How does a small protein grip a surface where greasy side chains lie among charged ones? Covering the nonpolar groups is rewarding, but any charge or backbone group stripped of water along the way needs a new partner. That is the problem posed by our site on the ORF53 protein from Betabaculovirus.

The target: MKYNREQLFRLWNSVPYREFRHWAFVKDNGTWLHSDSKYSTKQTFATFEEFYNFVCGLQAKDIHVKQTIMGGREWIIDVDHSDTESEIIELKNVIAHCFFKNFFGNSCTKIMFSGNRGLHVWLNSDDFDMDTSAKKRLYYLKCVFQKLPKRLNYNLLRDKSIGKHFFNVFENEYVKRQIAKLYPNIKMSNKDALLKEFFPNVDAQVFGSKKQIRAPYSYNSKGDKYSTDHIIPYDELPHFRDGVFQQQPKN

Our starting binder, a nanobody: QVQLQESGGGLVQAGGSLRLSCAASGRIFGINQMGWYRQAPGKERELVATIKETDIIRYADSVRGRFTIARDNAKNTVYLQMNSLNPEDTAVYYCNARREYWGTSIREDYWGQGTQVTVSS

Folding the sequences together gives this model.
């Protein structure tokens, strides 16, 4: 059994519309069970106790959420990396986290470590309609994230542009230190190299579909780790004090 | 559709040096990373060194300071200079070429057949 009761309670309470959506599970033998298939004894779960008993009886490993019964699914950004080095992966996850939080602001409701290498970023359904078609989601992905100019003029970036929000991340002292440590040959003035190395790689099938997505806090059998809240490693918050922005440390 | 031709492997005494070469040919447009991986018997394939079109270089910790990767753009060839070899460096060394589409999770990997490096004590 991959979960204790407290883990499943946290997972259950983390899922929006949890009583009114379908689920998918990976069983101990690696096969899938979809709750909306004819092979499942339950389509939805009205209570945590029903969900808990079902998961325990199934001996489920990976837990995913599917569309609501009305056919909607949240907008989800699935970030992955080709790297195998844990420190590089963590640095890229911190950069992606900061970027998505800067760019989406309050529309970003959850940023989860996937339990493998990357992140799952959940967007607010009030701002990003769950009924939006796959075609429109893919259009947004292509036009917003994949249309940055091949030759980016850093000095001409518009305020609030995707490029500006991305490059602001490299003003963070943790990010600077980790790049100096892990990438000693990269110059911070080489914006093309920074963009190509660190701009988040987003899975278009997850973004542009209503396929199942990993529930927050689910075990991930691919990474042999649990999905967790992704936390930026700060020692302090020098830009906030008493609800007011403070002057940044001297440049 | 990318062909990778490795050369330069062989048998060498501990403390010695070897230089591996990998020439890329075929549909090489868009290749933005090349590098070397190795696989010892009973172990998983591991990264040794990579070099990107942006000149970002990465080394495995076990080879840092001993191995040097370099690229000749005119020949579409990557080299691995291996110095101060020890028996733990014994493995099949594979050339890799990668095409990554930035901003996406799409990537294509191409592999050579491998070249044996054996370091005797």
């Amino acid at each position: 059994m991959k979960y204790n009761r407290e883990q499943l309670f946290r997972l259950w309470n983390s899922v929006p519309y949890r009583e009114f959506r379908h689920w998918a599970f990976v069983k101990d033998n690696g096969t899938w069970l979809h709750s909306d298939s004819k092979y499942s004894t339950k389509q939805t779960f009205a209570t945590f106790e029903e969900f808990y008993n079902f998961v325990c009886g199934l001996q489920a490993k990976d837990i995913h959420v599917k569309q609501t019964i009305m056919g909607g699914r949240e907008w989800i950004i699935d970030v992955d990396h080709s790297d195998t080095e844990s420190e590089i992966i963590e640095l890229k996850n911190v950069i992606a986290h900061c970027f998505f939080k800067n760019f989406f602001g309050n529309s970003c409701t959850k940023i989860m470590f996937s339990g493998n290498r990357g992140l799952h970023v959940w967007l607010n359904s009030d701002d990003f309609d769950m009924d939006t078609s796959a075609k429109k989601r893919l259009y947004y992905l292509k036009c917003v994230f994949q249309k940055l100019p091949k030759r980016l003029n850093y000095n001409l970036l518009r305020d609030k542009s995707i490029g500006k929000h991305f490059f602001n991340v490299f003003e963070n002292e943790y990010v600077k230190r980790q790049i100096a440590k892990l990438y000693p040959n990269i110059k911070m003035s080489n914006k093309d190299a920074l963009l190509k190395e660190f701009f988040p790689n987003v899975d278009a099938q997850v973004f542009g579909s209503k396929k199942q997505i990993r529930a927050p806090y689910s075990y991930n059998s691919k990474g042999d780790k649990y999905s967790t809240d992704h936390i930026i490693p700060y020692d302090e918050l020098p830009h906030f004090r008493d609800g007011v922005f403070q002057q940044q440390p001297k440049n | 559709q990318v062909q990778l031709q490795e050369s330069g492997g062989g048998l060498v005494q501990a403390g010695g040096s070897l230089r591996l070469s990998c020439a890329a040919s075929g549909r090489i447009f868009g290749i933005n990373q090349m590098g070397w991986y190795r696989q010892a018997p009973g172990k998983e394939r591991e990264l040794v060194a990579t070099i990107k079109e942006t000149d970002i270089i990465r080394y495995a910790d076990s080879v840092r300071g001993r191995f040097t990767i370099a690229r000749d753009n005119a020949k579409n060839t990557v080299y691995l200079q291996m110095n101060s070899l020890n028996p733990e460096d014994t493995a099949v060394y594979y050339c890799n070429a990668r095409r990554e589409y930035w901003g996406t999770s799409i990537r294509e990997d191409y592999w050579g057949q491998g070249t044996q490096v054996t370091v005797s004590s």

Numbering runs sequentially along each chain, without an antibody scheme. The structures and binding effects ahead, however plausible, are computed predictions, never measurements. A script chooses the mutations, applying each set to the running best.

## W102F and G103L

We begin in the binder's CDR3 loop. W102 rests against target L148, L195 and F199, while the backbone of G103 hydrogen-bonds to target Q146, N201 and V202. After W102F and G103L, the binder is predicted to lose affinity relative to the running best. No reliable pose emerges, so we cannot read new contacts or divide the blame.

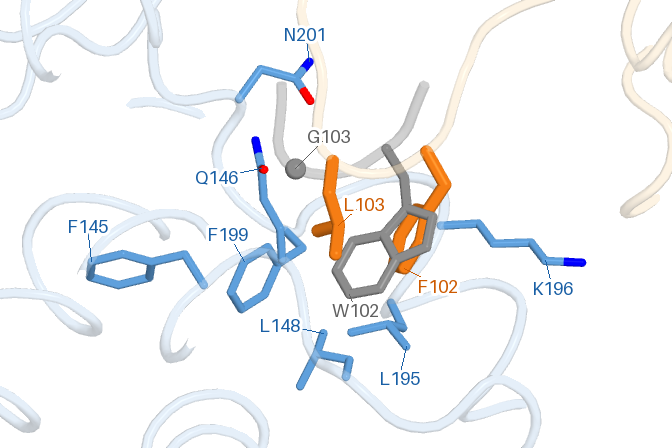
W102F and G103L near target Q146, L148 and F199, with old side chains gray, new ones orange and target residues blue. The close-ups each come from a single predicted structure, whose polar contacts are dashed; the text follows the consensus of the predictions, so the two can differ.

## T104I and R107K

Further along CDR3, T104 touches target Q146 and R107 touches target S82. In silico, T104I with R107K should lower affinity sharply. These look like modest substitutions, yet the binder's placement becomes uncertain, and the original contacts don't explain why.

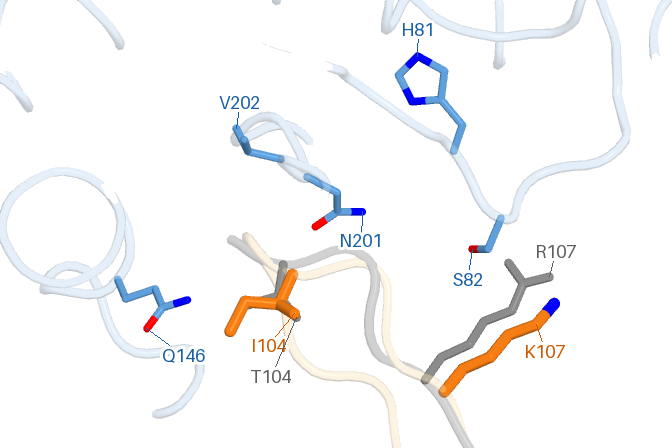
T104I and R107K near target S82 and Q146.

## S105K

Binder S105 pairs backbone to backbone with target V202 and lies against D203. The binder with S105K is predicted to underperform the running best badly. Without a trustworthy pose we can only infer that lysine is too long here, even with an acid nearby.

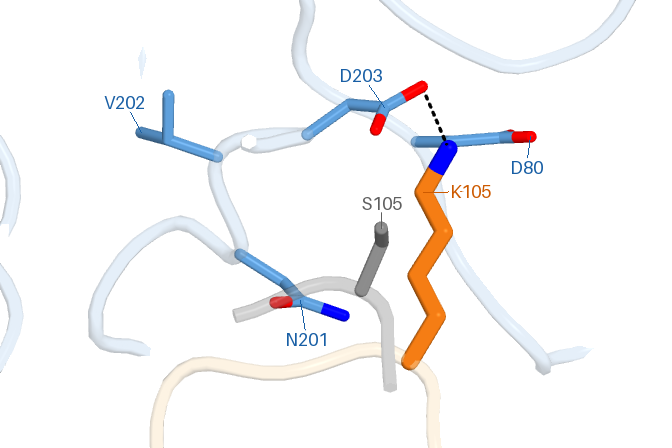
S105K near target V202 and D203.

## G103T and S105G

G103 and S105 both hydrogen-bond to the backbone of target V202. Here's what G103T with S105G does to this binder: it cuts predicted affinity steeply. The complex is left uncertain. Branching at 103, extra flexibility at 105, or both might upset the backbone pairing.

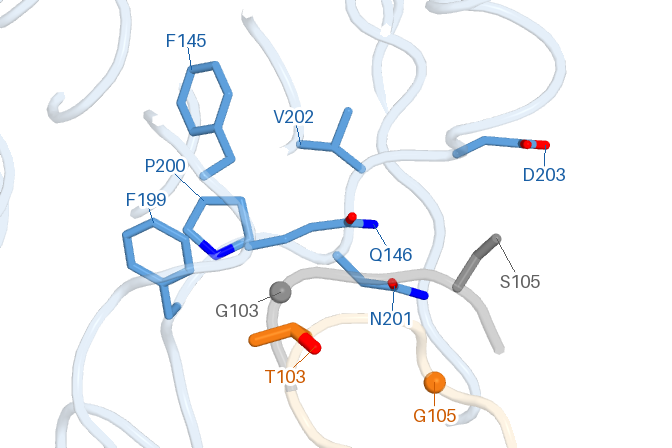
G103T and S105G near target Q146, N201 and V202.

## I56L and G103R

I56, in CDR2, nestles against target Y183, I186 and E197; G103 supplies its backbone bonds. After I56L and G103R, we expect a large loss in affinity. Again there is no dependable pose. Every replacement of G103 so far accompanies a loss, suggesting little room there, though each has a companion mutation.

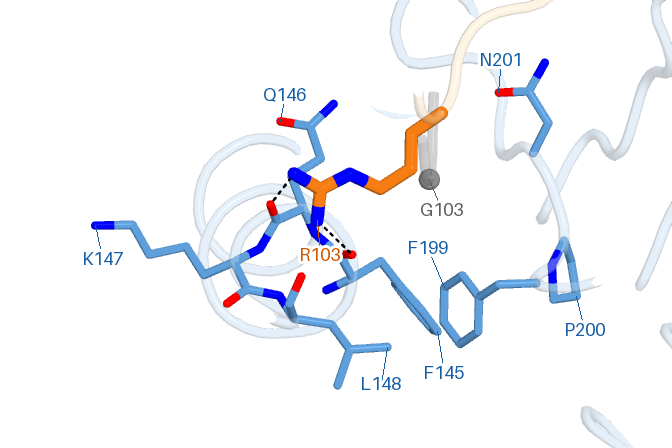
G103R near target Q146 and N201.

## I56M and E100Q

This variant changes I56, beside target Y183 and I186, and CDR3's E100, which hydrogen-bonds to target S82. In silico, I56M with E100Q should weaken binding greatly. No clear binding mode survives. Isoleucine's branched shape may matter, or the glutamate's charge; we cannot separate them.

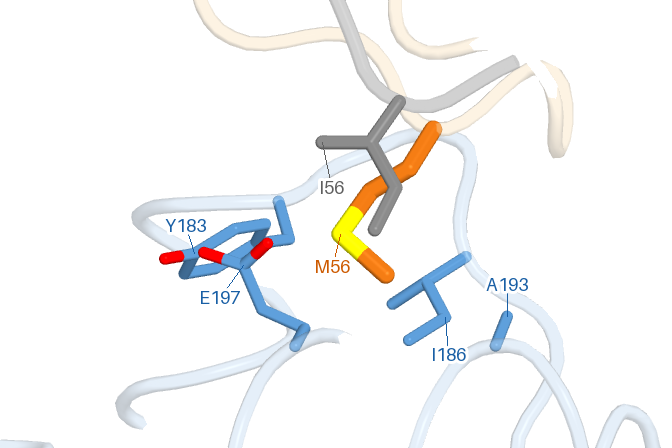
I56M near target Y183, I186 and E197.

## R58N and S105R

R58, in CDR2, only grazes target E85, I88 and Y183, while S105 sits against V202 and D203. The binder with R58N and S105R is predicted to fall far below the running best, with no convincing pose. Arginine at 105 echoes the lysine result, although losing R58 could contribute.

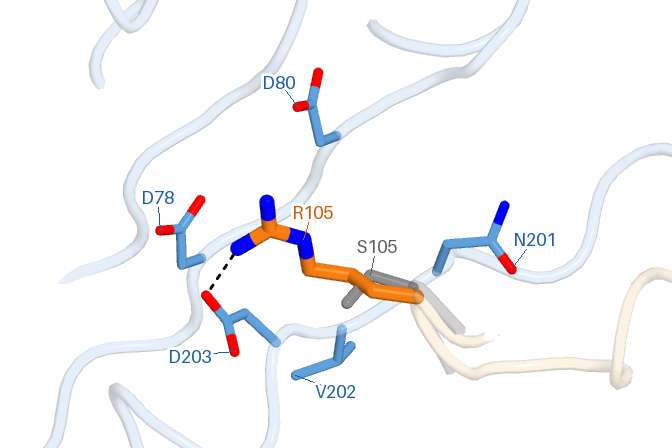
S105R near target D80, V202 and D203.

## W102H

Back to W102 and its nonpolar partners, target L148, L195 and F199. Here's what W102H does: it lowers predicted affinity dramatically. The docking is unreliable, but a small, polar ring is plausibly a poor match for that greasy patch.

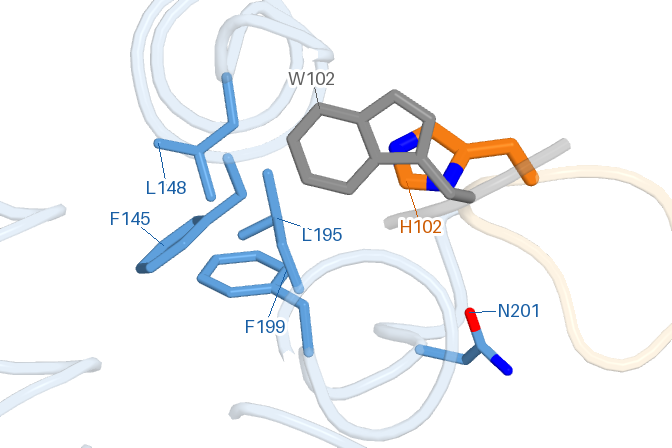
W102H near target L148, L195 and F199.

## T54Q

T54, in CDR2, leans on target A193 and K196. After T54Q, the binder shows a predicted gain in affinity over the running best. Glutamine keeps only the K196 contact, but elsewhere binder Y59 meets target P184 and binder R64 hydrogen-bonds to the backbone of target K181. The benefit may come from a small resettling of the binder. We carry T54Q forward.

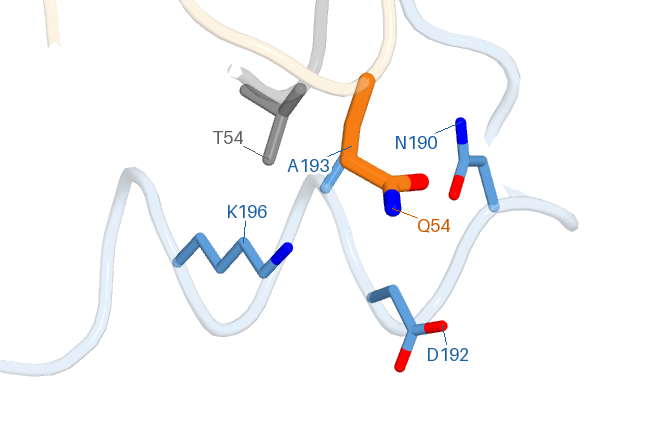
T54Q near target A193 and K196.

## R107S

In our new running best, R107 lies against target S82 and hydrogen-bonds to its backbone. In silico, R107S should leave affinity about the same. Serine hardly reaches S82, while binder Y37 gains a hydrogen bond to target E85, perhaps in compensation. We keep the arginine.

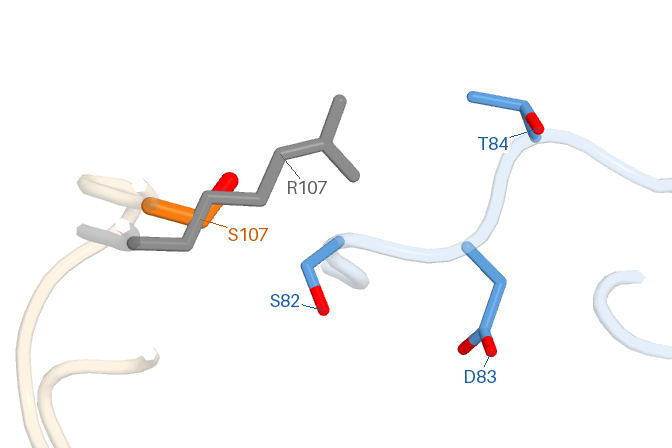
R107S near target S82 and D83.

## I57Y and R98E

CDR2's I57 contacts target N185, and CDR3's R98 brushes target S82. The binder with I57Y and R98E is expected to underperform the running best by a wide margin. Its pose is unresolved. Tyrosine may be too bulky, or the new negative charge may be unwelcome near the target's acidic loop around S82.

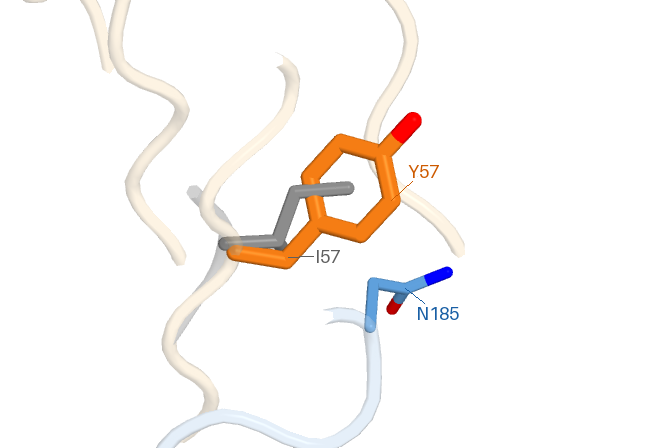
I57Y near target N185, with the variant laid onto the earlier design's pose.

## D55H

D55, in CDR2, makes only glancing contact with target N185 and I186. Here's what D55H does: it lowers predicted affinity. Histidine skims those residues and N190 too, while binder E100 loses its hydrogen bond to target S82. That distant loss may matter, but the local contacts explain little.

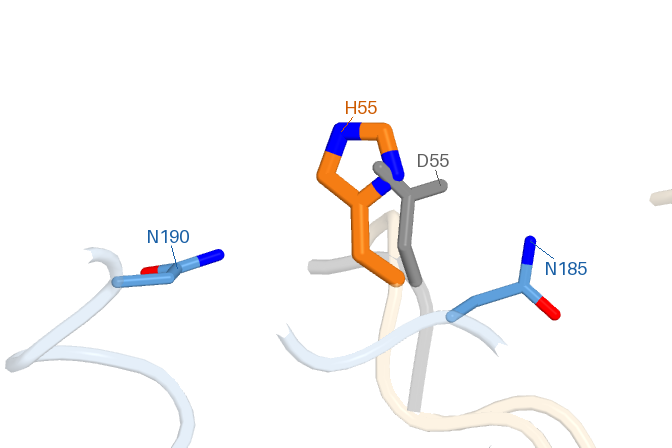
D55H near target N185 and N190.

## W102F

W102 now touches target Q146, L148 and F199. After W102F alone, the binder is predicted to gain affinity over the running best. Phenylalanine contacts target Q146, P149, L195 and F199. Binder G103 regains its backbone bond with V202, and binder R98 hydrogen-bonds to S82. Against that, the binder's I57, Y59 and R64 contacts go, and its R58 nears the like charge of target K92.

A compact, nonpolar ring probably seats the loop better, offering hydrophobicity that histidine lacks. This also casts suspicion on G103L in our first variant, although that background lacked T54Q. We keep W102F.

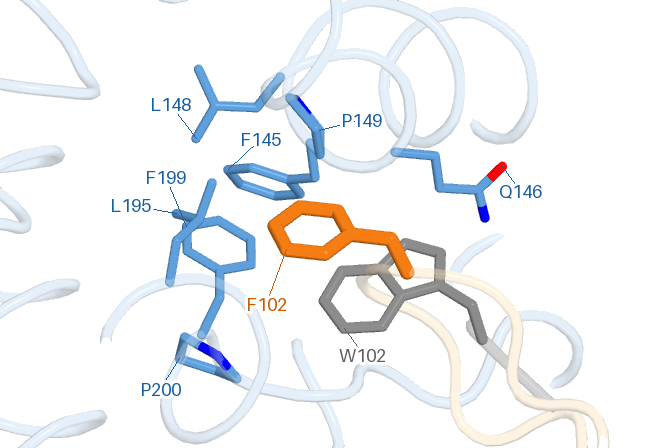
W102F near target Q146, P149, L195 and F199.

## E53Q and T104L

CDR2's E53 forms a salt bridge with target K196, and T104 touches target Q146. In silico, E53Q with T104L should raise affinity. Glutamine holds K196 through a hydrogen bond, and leucine reaches target L141 as well as Q146. Binder S105 trades target D80 for N201, I56 loses target Y183, and R107 approaches the like-charged target R117.

Added nonpolar contact is a plausible reason, but neither mutation is isolated. Nor is hydrophobicity alone a guarantee, given the earlier loss with T104I and R107K. Both mutations stay.

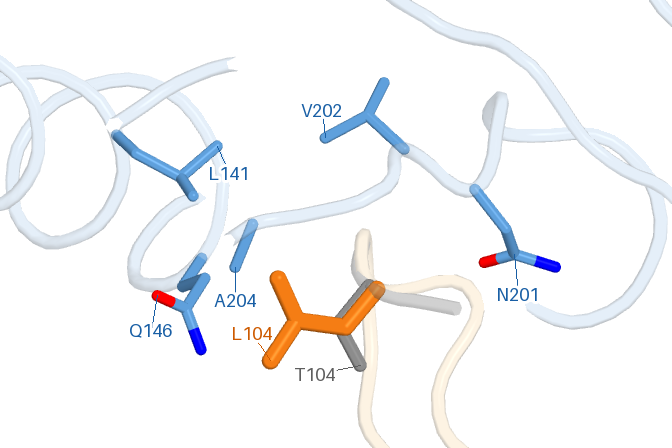
T104L near target L141 and Q146.

## What this target wants

The overall best combines E53Q, T54Q, W102F and T104L. Its modelled interface is confident, and its predicted binding far exceeds that of the start.

Its sequence: QVQLQESGGGLVQAGGSLRLSCAASGRIFGINQMGWYRQAPGKERELVATIKQQDIIRYADSVRGRFTIARDNAKNTVYLQMNSLNPEDTAVYYCNARREYFGLSIREDYWGQGTQVTVSS

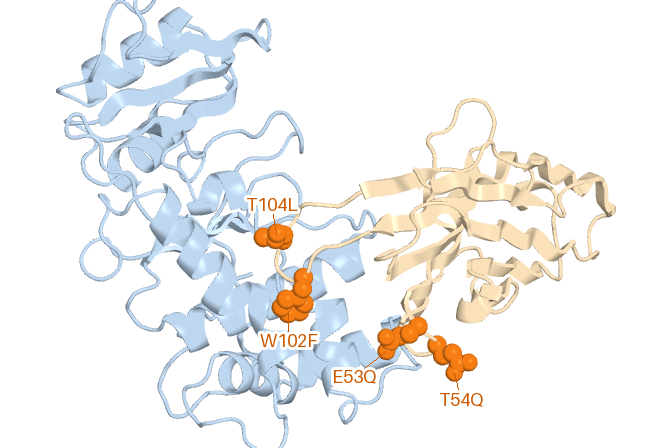
The final complex, target pale blue and binder pale orange, with side chains that differ from the start as orange spheres.

In CDR3, the predictions favor phenylalanine at 102 against target L148, P149, L195 and F199, and leucine at 104, tested alongside Q53, reaching target L141. They favor keeping G103 and S105 small, with their backbones paired to target V202.

In CDR2, they favor glutamines at 53 and 54, near target K196, with I56 retained against target I186 and A193. Charged residues complete the modelled interface: binder K52 pairs with target E197, binder R58 with target D83 and E85, and binder D55 hydrogen-bonds to target N190. In CDR3, R98 bonds to target S82, while R107 tolerates serine.

They disfavor histidine at 55 or 102, long basic side chains at 105 and, on the weaker evidence of paired mutations, any bulk at 103.